The target is a UspA-like universal stress protein from Methanosarcinaceae.

Target sequence: MTVNVRSILIATDGSENVKNAVNWGIGLAKANDAKITALYVVPPAGVAVAMRGEMWAKALESHLKEEGEKATAYVVEMGKKEGVEVECVIIDSKAPADGIMDFATENDIDLIVMGTLGLTGLTHILLGSVAENVVRHAKKPVLVIP

Starting binder sequence: GLSRPTVTYYDENELRLKYELGDDTIEVLIFRDEDGEKYVSLIASPSAAIEDVLEVMAEYINQ

Co-folded model of the target and the binder:
């Protein structure tokens, strides 16, 4: 049996920790002639608005959007080196896991690739809260690369 | 070909398997959702061979 993977979502937060997952997802896309959507979910800025006012919220929003642009541009650059098509998407969501899952469903993603925190060599895997939520609820294959 | 995996966890709705490939691992997580449908996720060492991960995916996804 051959897995039909033509549309891969790479969920990235732009951190060093996610770069393994990015490179892995691109390699997989190359092997399967799949396209990649690089997704960055902008975290909510509501606390900053409540605490600091509109000017601080706008500065934070601009910073977070710029971080999303950098994170997804990294995936484009890695994809370009391997001849893999990458589309960049930046969305807002109150909960990052819900944003990832909703996007994947709405866009017919075949496979979600993401990193994790807290992976151990024990008898079970300790996933970060976003990765754990996605793995358990996405109703799609998820590949986690620590 | 891959070696046989070890069962690392199971309950009514979840099965976890581990393939050991030298210093690398591929873990398979099989979940049953509230409607009884099964979904498969993998956790793979960054240095694992793509071919091994694809072989595991083919074994469990679409099952």
């Amino acid at each position: 049996m051959t897995v039909n993977v033509r549309s891969i979502l790479i969920a990235t937060d732009g951190s060093e920790n996610v770069k393994n997952a990015v490179n892995w997802g691109i390699g997989l896309a190359k092997a399967n002639d799949a396209k990649i959507t690089a997704l960055y979910v902008v975290p909510p800025a509501g606390v900053a608005v409540a605490m600091r006012g509109e000017m601080w919220a706008k500065a934070l929003e601009s910073h977070l959007k710029e971080e999303g642009e950098k994170a997804t541009a990294y995936v484009v650059e890695m994809g370009k080196k391997e001849g893999v098509e990458v589309e960049c998407v930046i969305i807002d969501s109150k909960a990052p896991a819900d944003g990832i899952m909703d996007f994947a469903t709405e866009n017919d993603i075949d496979l979600i690739v993401m990193g994790t925190l807290g992976l151990t060599g024990l008898t079970h895997i300790l996933l970060g809260s976003v990765a754990e939520n996605v793995v358990r609820h996405a109703k799609k294959p998820v590949l986690v690369i620590p | 070909g891959l070696s046989r995996p070890t069962v690392t966890y199971y309950d009514e709705n979840e099965l976890r398997l581990k393939y050991e490939l030298g210093d690398d691992t591929i873990e398979v997580l099989i979940f049953r959702d509230e409607d009884g449908e099964k979904y498969v996720s993998l956790i793979a060492s960054p240095s694992a061979a793509i071919e091994d991960v694809l072989e595991v995916m083919a074994e469990y996804i679409n099952q």

Every structure described here, like every gain, loss or neutral effect, is a computational estimate rather than a measurement.

Introducing D33W and V40W into the binder decreases its predicted affinity for the target. D33 forms a salt bridge with target K139, whereas W33 lies against R136, H137 and K139 with no charge to offer. W40 adds packing on target P141 and a backbone hydrogen bond to V142. The lost charge pair may outweigh these additions, and the starting design remains the parent.

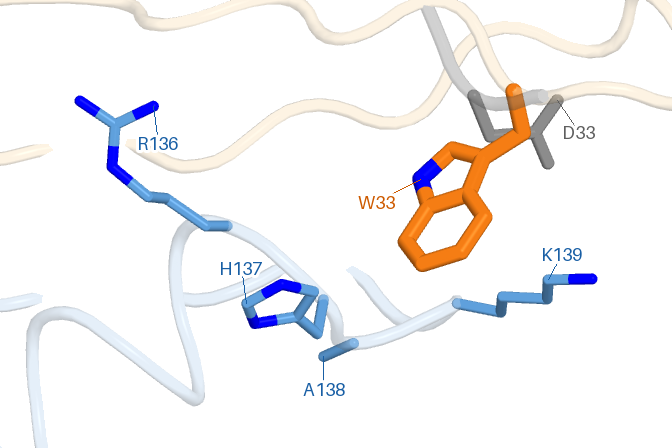
D33W beside target R136, H137 and K139, with the old side chain gray, the new one orange and the target's residues blue. Each close-up shows one of several predicted models, with close polar atoms joined by dashes; the text goes by what most predictions agree on, which may be fewer bonds.

Owing to P46S, V53M and A58V, the modelled complex weakens. The loop proline rests against target N20, I145 and P146, and its backbone hydrogen-bonds to W24; serine keeps almost none of this. Helix position 53 leaves target W24 for L143 and I145, while position 58 stays on M1. The pose also shifts, breaking the salt bridge of binder D33.

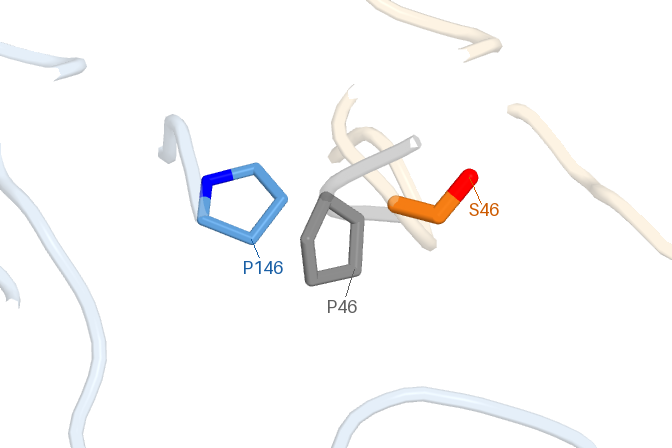
P46S near target P146, with the old binder laid onto the new pose.

In the T8N, L29I and V53I variant, predicted recognition of the target is poorer than in the parent. Position 8 has no lasting contact, and either residue at 29 only grazes target V135. I53 keeps target W24 and adds L143, but binder P46 loses target I145. Position 53 may suit the smaller valine, though that change is not isolated.

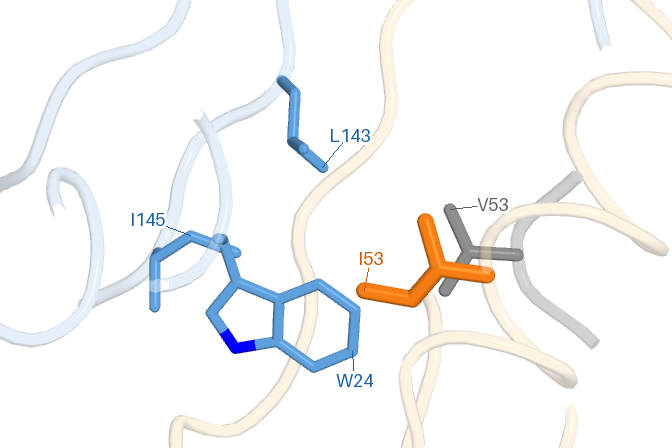
V53I with target W24, L143 and I145.

The computed grip of the D24N, L29P and L54Q variant loosens greatly. No reliable bound arrangement emerges, so contacts cannot be compared. Proline could disrupt the strand at 29, since it lacks a backbone amide hydrogen, and glutamine puts a polar group where L54 meets hydrophobic target L28.

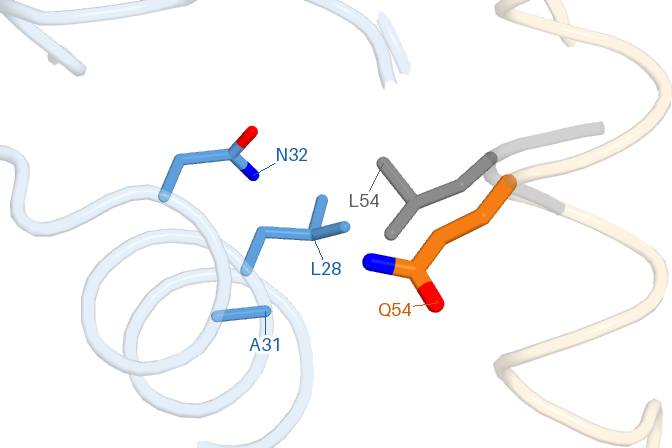
L54Q with target L28, A31 and N32.

Introduce Y39W, L42I and I50R, and the result is a predicted improvement in binding. W39 retains the tyrosine's contact with target K139, adds R136 and hydrogen-bonds to the backbone of V135. I42 preserves the strand pairing with target V142 and V144 and now packs against L143. R50, with its long aliphatic stem, lies on target W24 and G27 as isoleucine does. The added strand contacts plausibly explain the gain, and all three changes pass into the new parent.

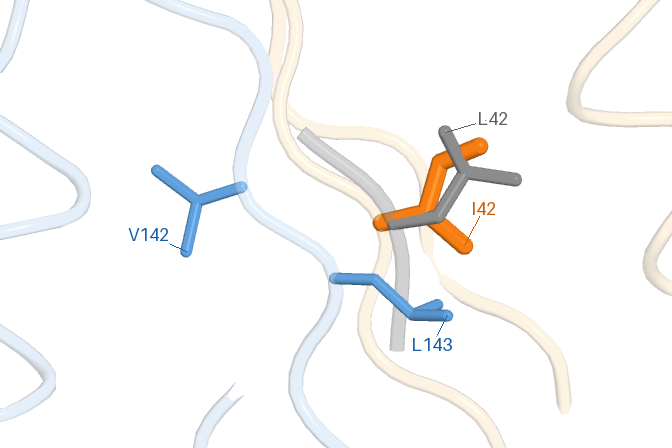
L42I with target V142 and L143.

Carrying D35N, the binder is expected to bind about as well as the parent. Neither side chain at this loop position engages the target steadily. A hydrogen bond appears between binder N62 and the backbone of target N4 without evident benefit, and the change is not kept.

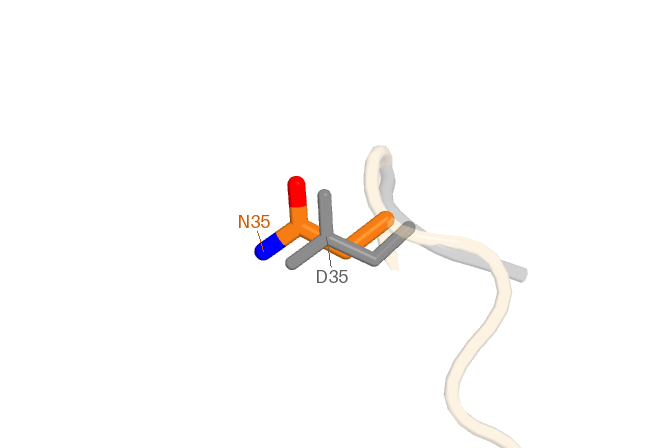
D35N, with no target residue near enough to draw.

Introducing T25S and R50L lowers the computed affinity. Position 25 stays out of the interface, while L50 keeps target W24 and exchanges G27 for L28. Elsewhere, binder W39 gains target K140 but loses its hydrogen bond to V135, which may contribute to the decline. The parent keeps its arginine.

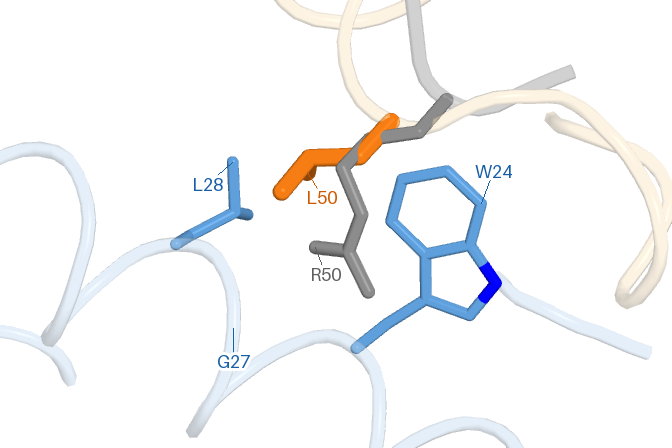
R50L with target W24, G27 and L28.

Owing to L29W, the predicted complex strengthens. Leucine scarcely reaches target V135, but the larger indole ring settles against both V135 and L127, apparently covering a hydrophobic patch that was underused. Binder W39 also gains a hydrogen bond to the backbone of target R136, and binder M57 reaches target L143. Here the gain belongs to a single change, and the variant becomes the parent.

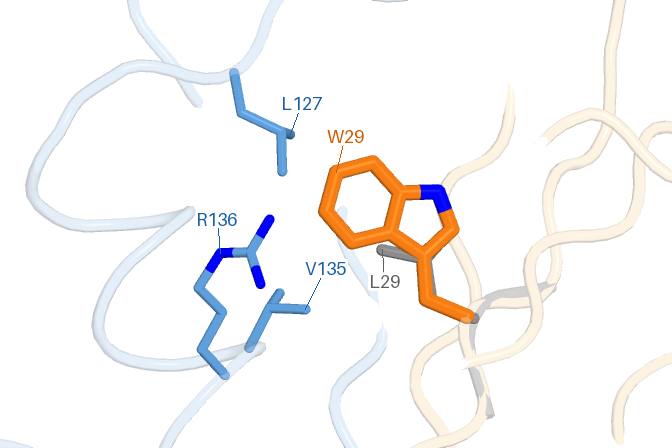
L29W with target L127, V135 and R136.

In the S41G, I42V and E55D variant, modelled recognition roughly equals that of the parent. Glycine gives up most of the serine's contact with target V135 and V142, and the shorter D55 draws back from target M1. V42, β-branched like isoleucine, retains the strand pairing and target L143, while binder W29 picks up target E132. The trimming is tolerated but not carried forward.

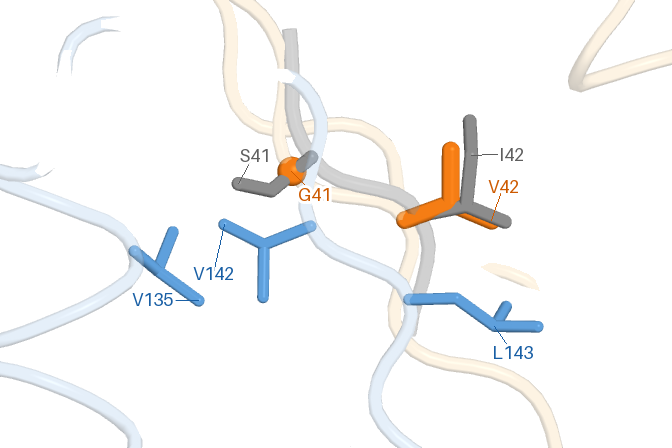
I42V and S41G with target V135, V142 and L143.

The predicted grip of the E14Q and I61Y variant loosens sharply. Neutral glutamine cannot maintain the salt bridge from E14 to target R136, a residue that also lies near the like charge of binder R16. Y61 keeps target P141, adds V3 and L111, and hydrogen-bonds to the V142 backbone, yet binder M57 loses L111 and binder W39 loses its hydrogen bond to R136. Unbalanced charge, crowding by the tyrosine or both could be responsible.

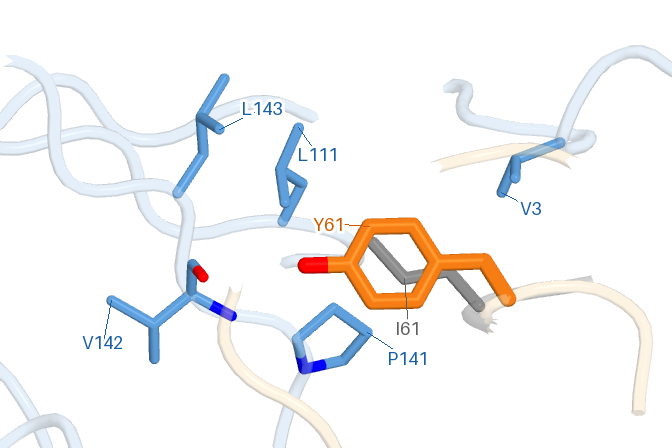
I61Y with target V3, L111, P141 and V142.

Introduce K18L, and what follows is a decline in computed binding. Neither residue holds a steady target contact in this comparison, and the visible loss lies elsewhere, between binder P46 and target N20. The contacts offer no clear explanation, and the lysine stays.

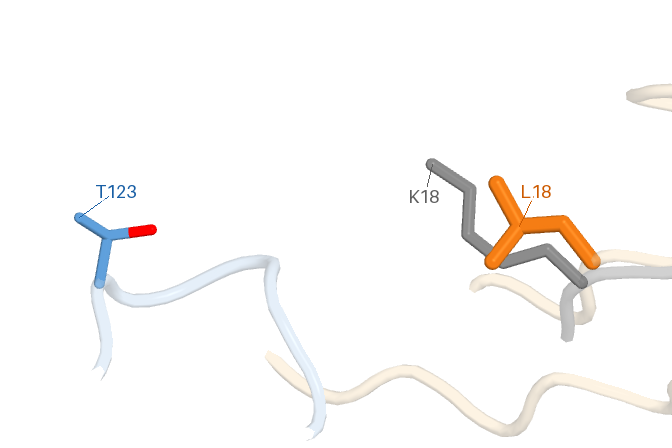
K18L near target T123.

Carrying Y10Q and K38R, the binder is predicted to bind far more strongly than the parent. Both positions lie on strands, and neither has a persistent target contact before or after. An effect on the binder's own sheet is conceivable, but the contacts do not explain the gain or show which change supplies it. Both enter the new parent.

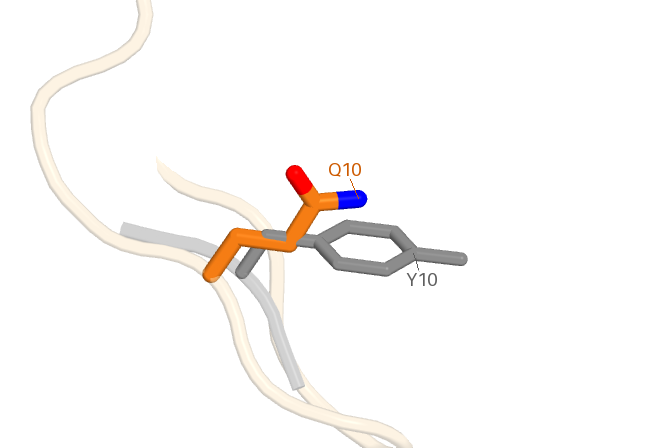
Y10Q, with no target residue within drawing range.

Introducing W29F, S41L and R50I greatly decreases predicted affinity. The smaller F29 loses the tryptophan's hold on target L127 and V135. I50 lies against target W24, G27 and L28 but cannot make the hydrogen bond that R50 now donates to the backbone of target N23. L41 adds target V144, while binder I43 loses target L127. The added hydrophobic contacts apparently fail to offset these losses.

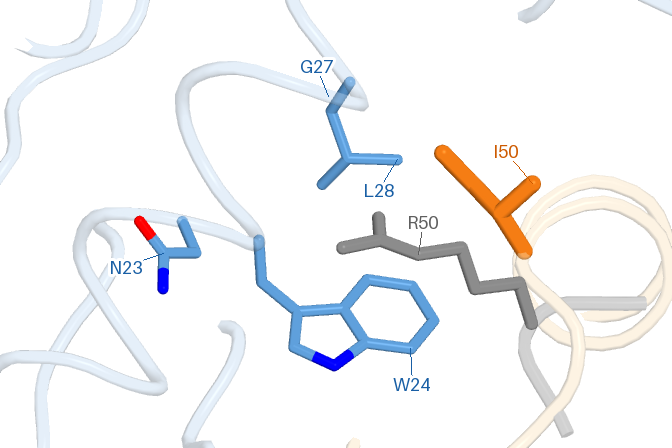
R50I with target N23, W24, G27 and L28.

Owing to W29Y, W39Y and I42L, the modelled complex weakens considerably. Y29 touches target V135 but not L127, Y39 keeps the hydrogen bond to target R136 but not that to V135, and L42 stays paired with the target strand but leaves L143. The salt bridge of binder D33 and the backbone bond of binder V40 also vanish. Each change looks conservative, yet their costs may accumulate.

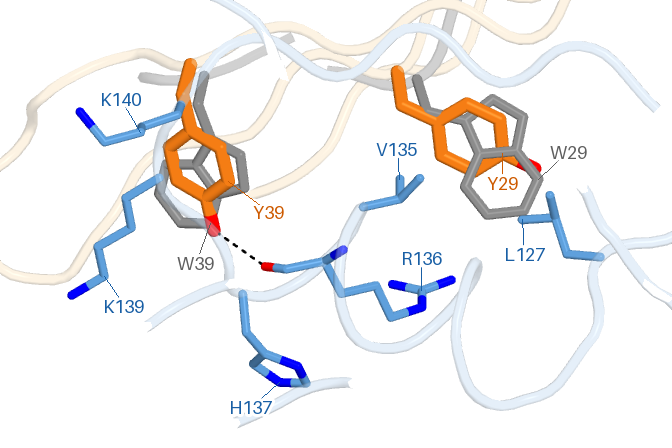
W39Y and W29Y with target L127, V135, R136 and K139.

In the E55F variant, computed recognition is about equal to that of the parent. Glutamate and phenylalanine both rest on target M1, suggesting that this contact needs neither a charge nor a ring in particular. Binder L54 loses target W24, and the parent is retained.

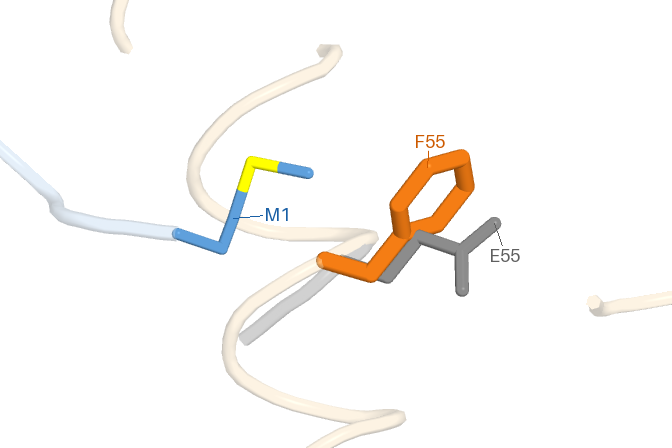
E55F beside target M1.

The predicted grip of the E37R and A44L variant neither tightens nor loosens appreciably. Reversing the charge at 37 removes a salt bridge with target K139. L44 keeps the backbone bond to target V144 and adds packing on W24, L143 and I145, though binder P46 and L54 lose contacts in the same region. Gains and losses may cancel, and neither change is kept.

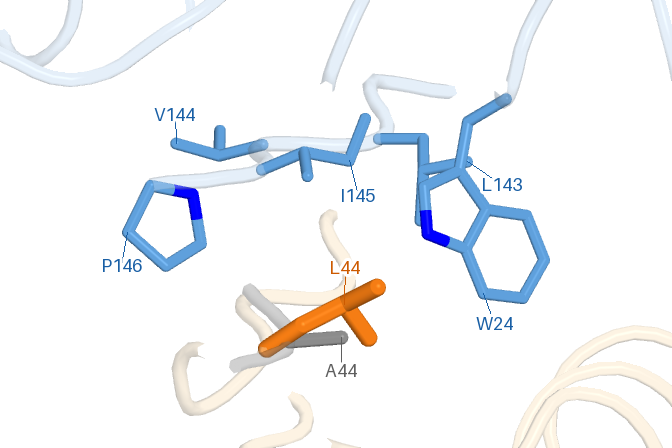
A44L with target W24, L143, V144 and I145.

The best design overall carries Y10Q, L29W, K38R, Y39W, L42I and I50R. It is predicted to bind far better than the starting design, and its interface is modelled with confidence.

Final binder sequence: GLSRPTVTYQDENELRLKYELGDDTIEVWIFRDEDGERWVSIIASPSAAREDVLEVMAEYINQ

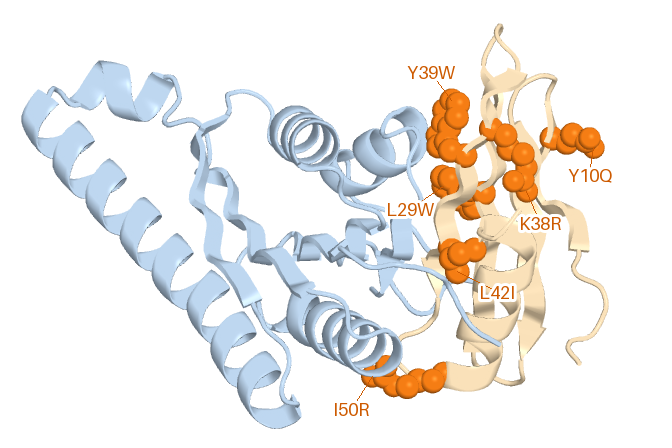
The whole final complex, with the target pale blue, the binder pale orange and the side chains that differ from the start as orange spheres.

The predictions favor a binder that pairs a strand with target V142 and V144 through the backbone of positions 40, 42 and 44, with a β-branched residue at 42 against target L143. Tryptophan at 29, covering target L127 and V135, is the best-isolated gain. Tryptophan also appears preferred at 39, where it combines packing with hydrogen bonding to the target backbone. Acidic residues at 14 and 33 complement target R136 and K139.

Beyond the sheet, the favored designs keep proline at 46, arginine at 50 beside target N23 and W24, and a hydrophobic helix face of V53, L54, M57, A58 and I61. Binder Q10 and R38 are favored as a pair for reasons the contacts leave open, while positions 35 and 55 tolerate the changes tried. The predictions argue against leucine at 18 and, less certainly because the changes come in groups, against removing the acid at 14 or 33, placing proline or smaller rings at 29, making 50 purely hydrophobic, enlarging 53 or making 54 polar. Extra bulk can add contacts without improving predicted binding, especially when a salt bridge or hydrogen bond is lost along the way.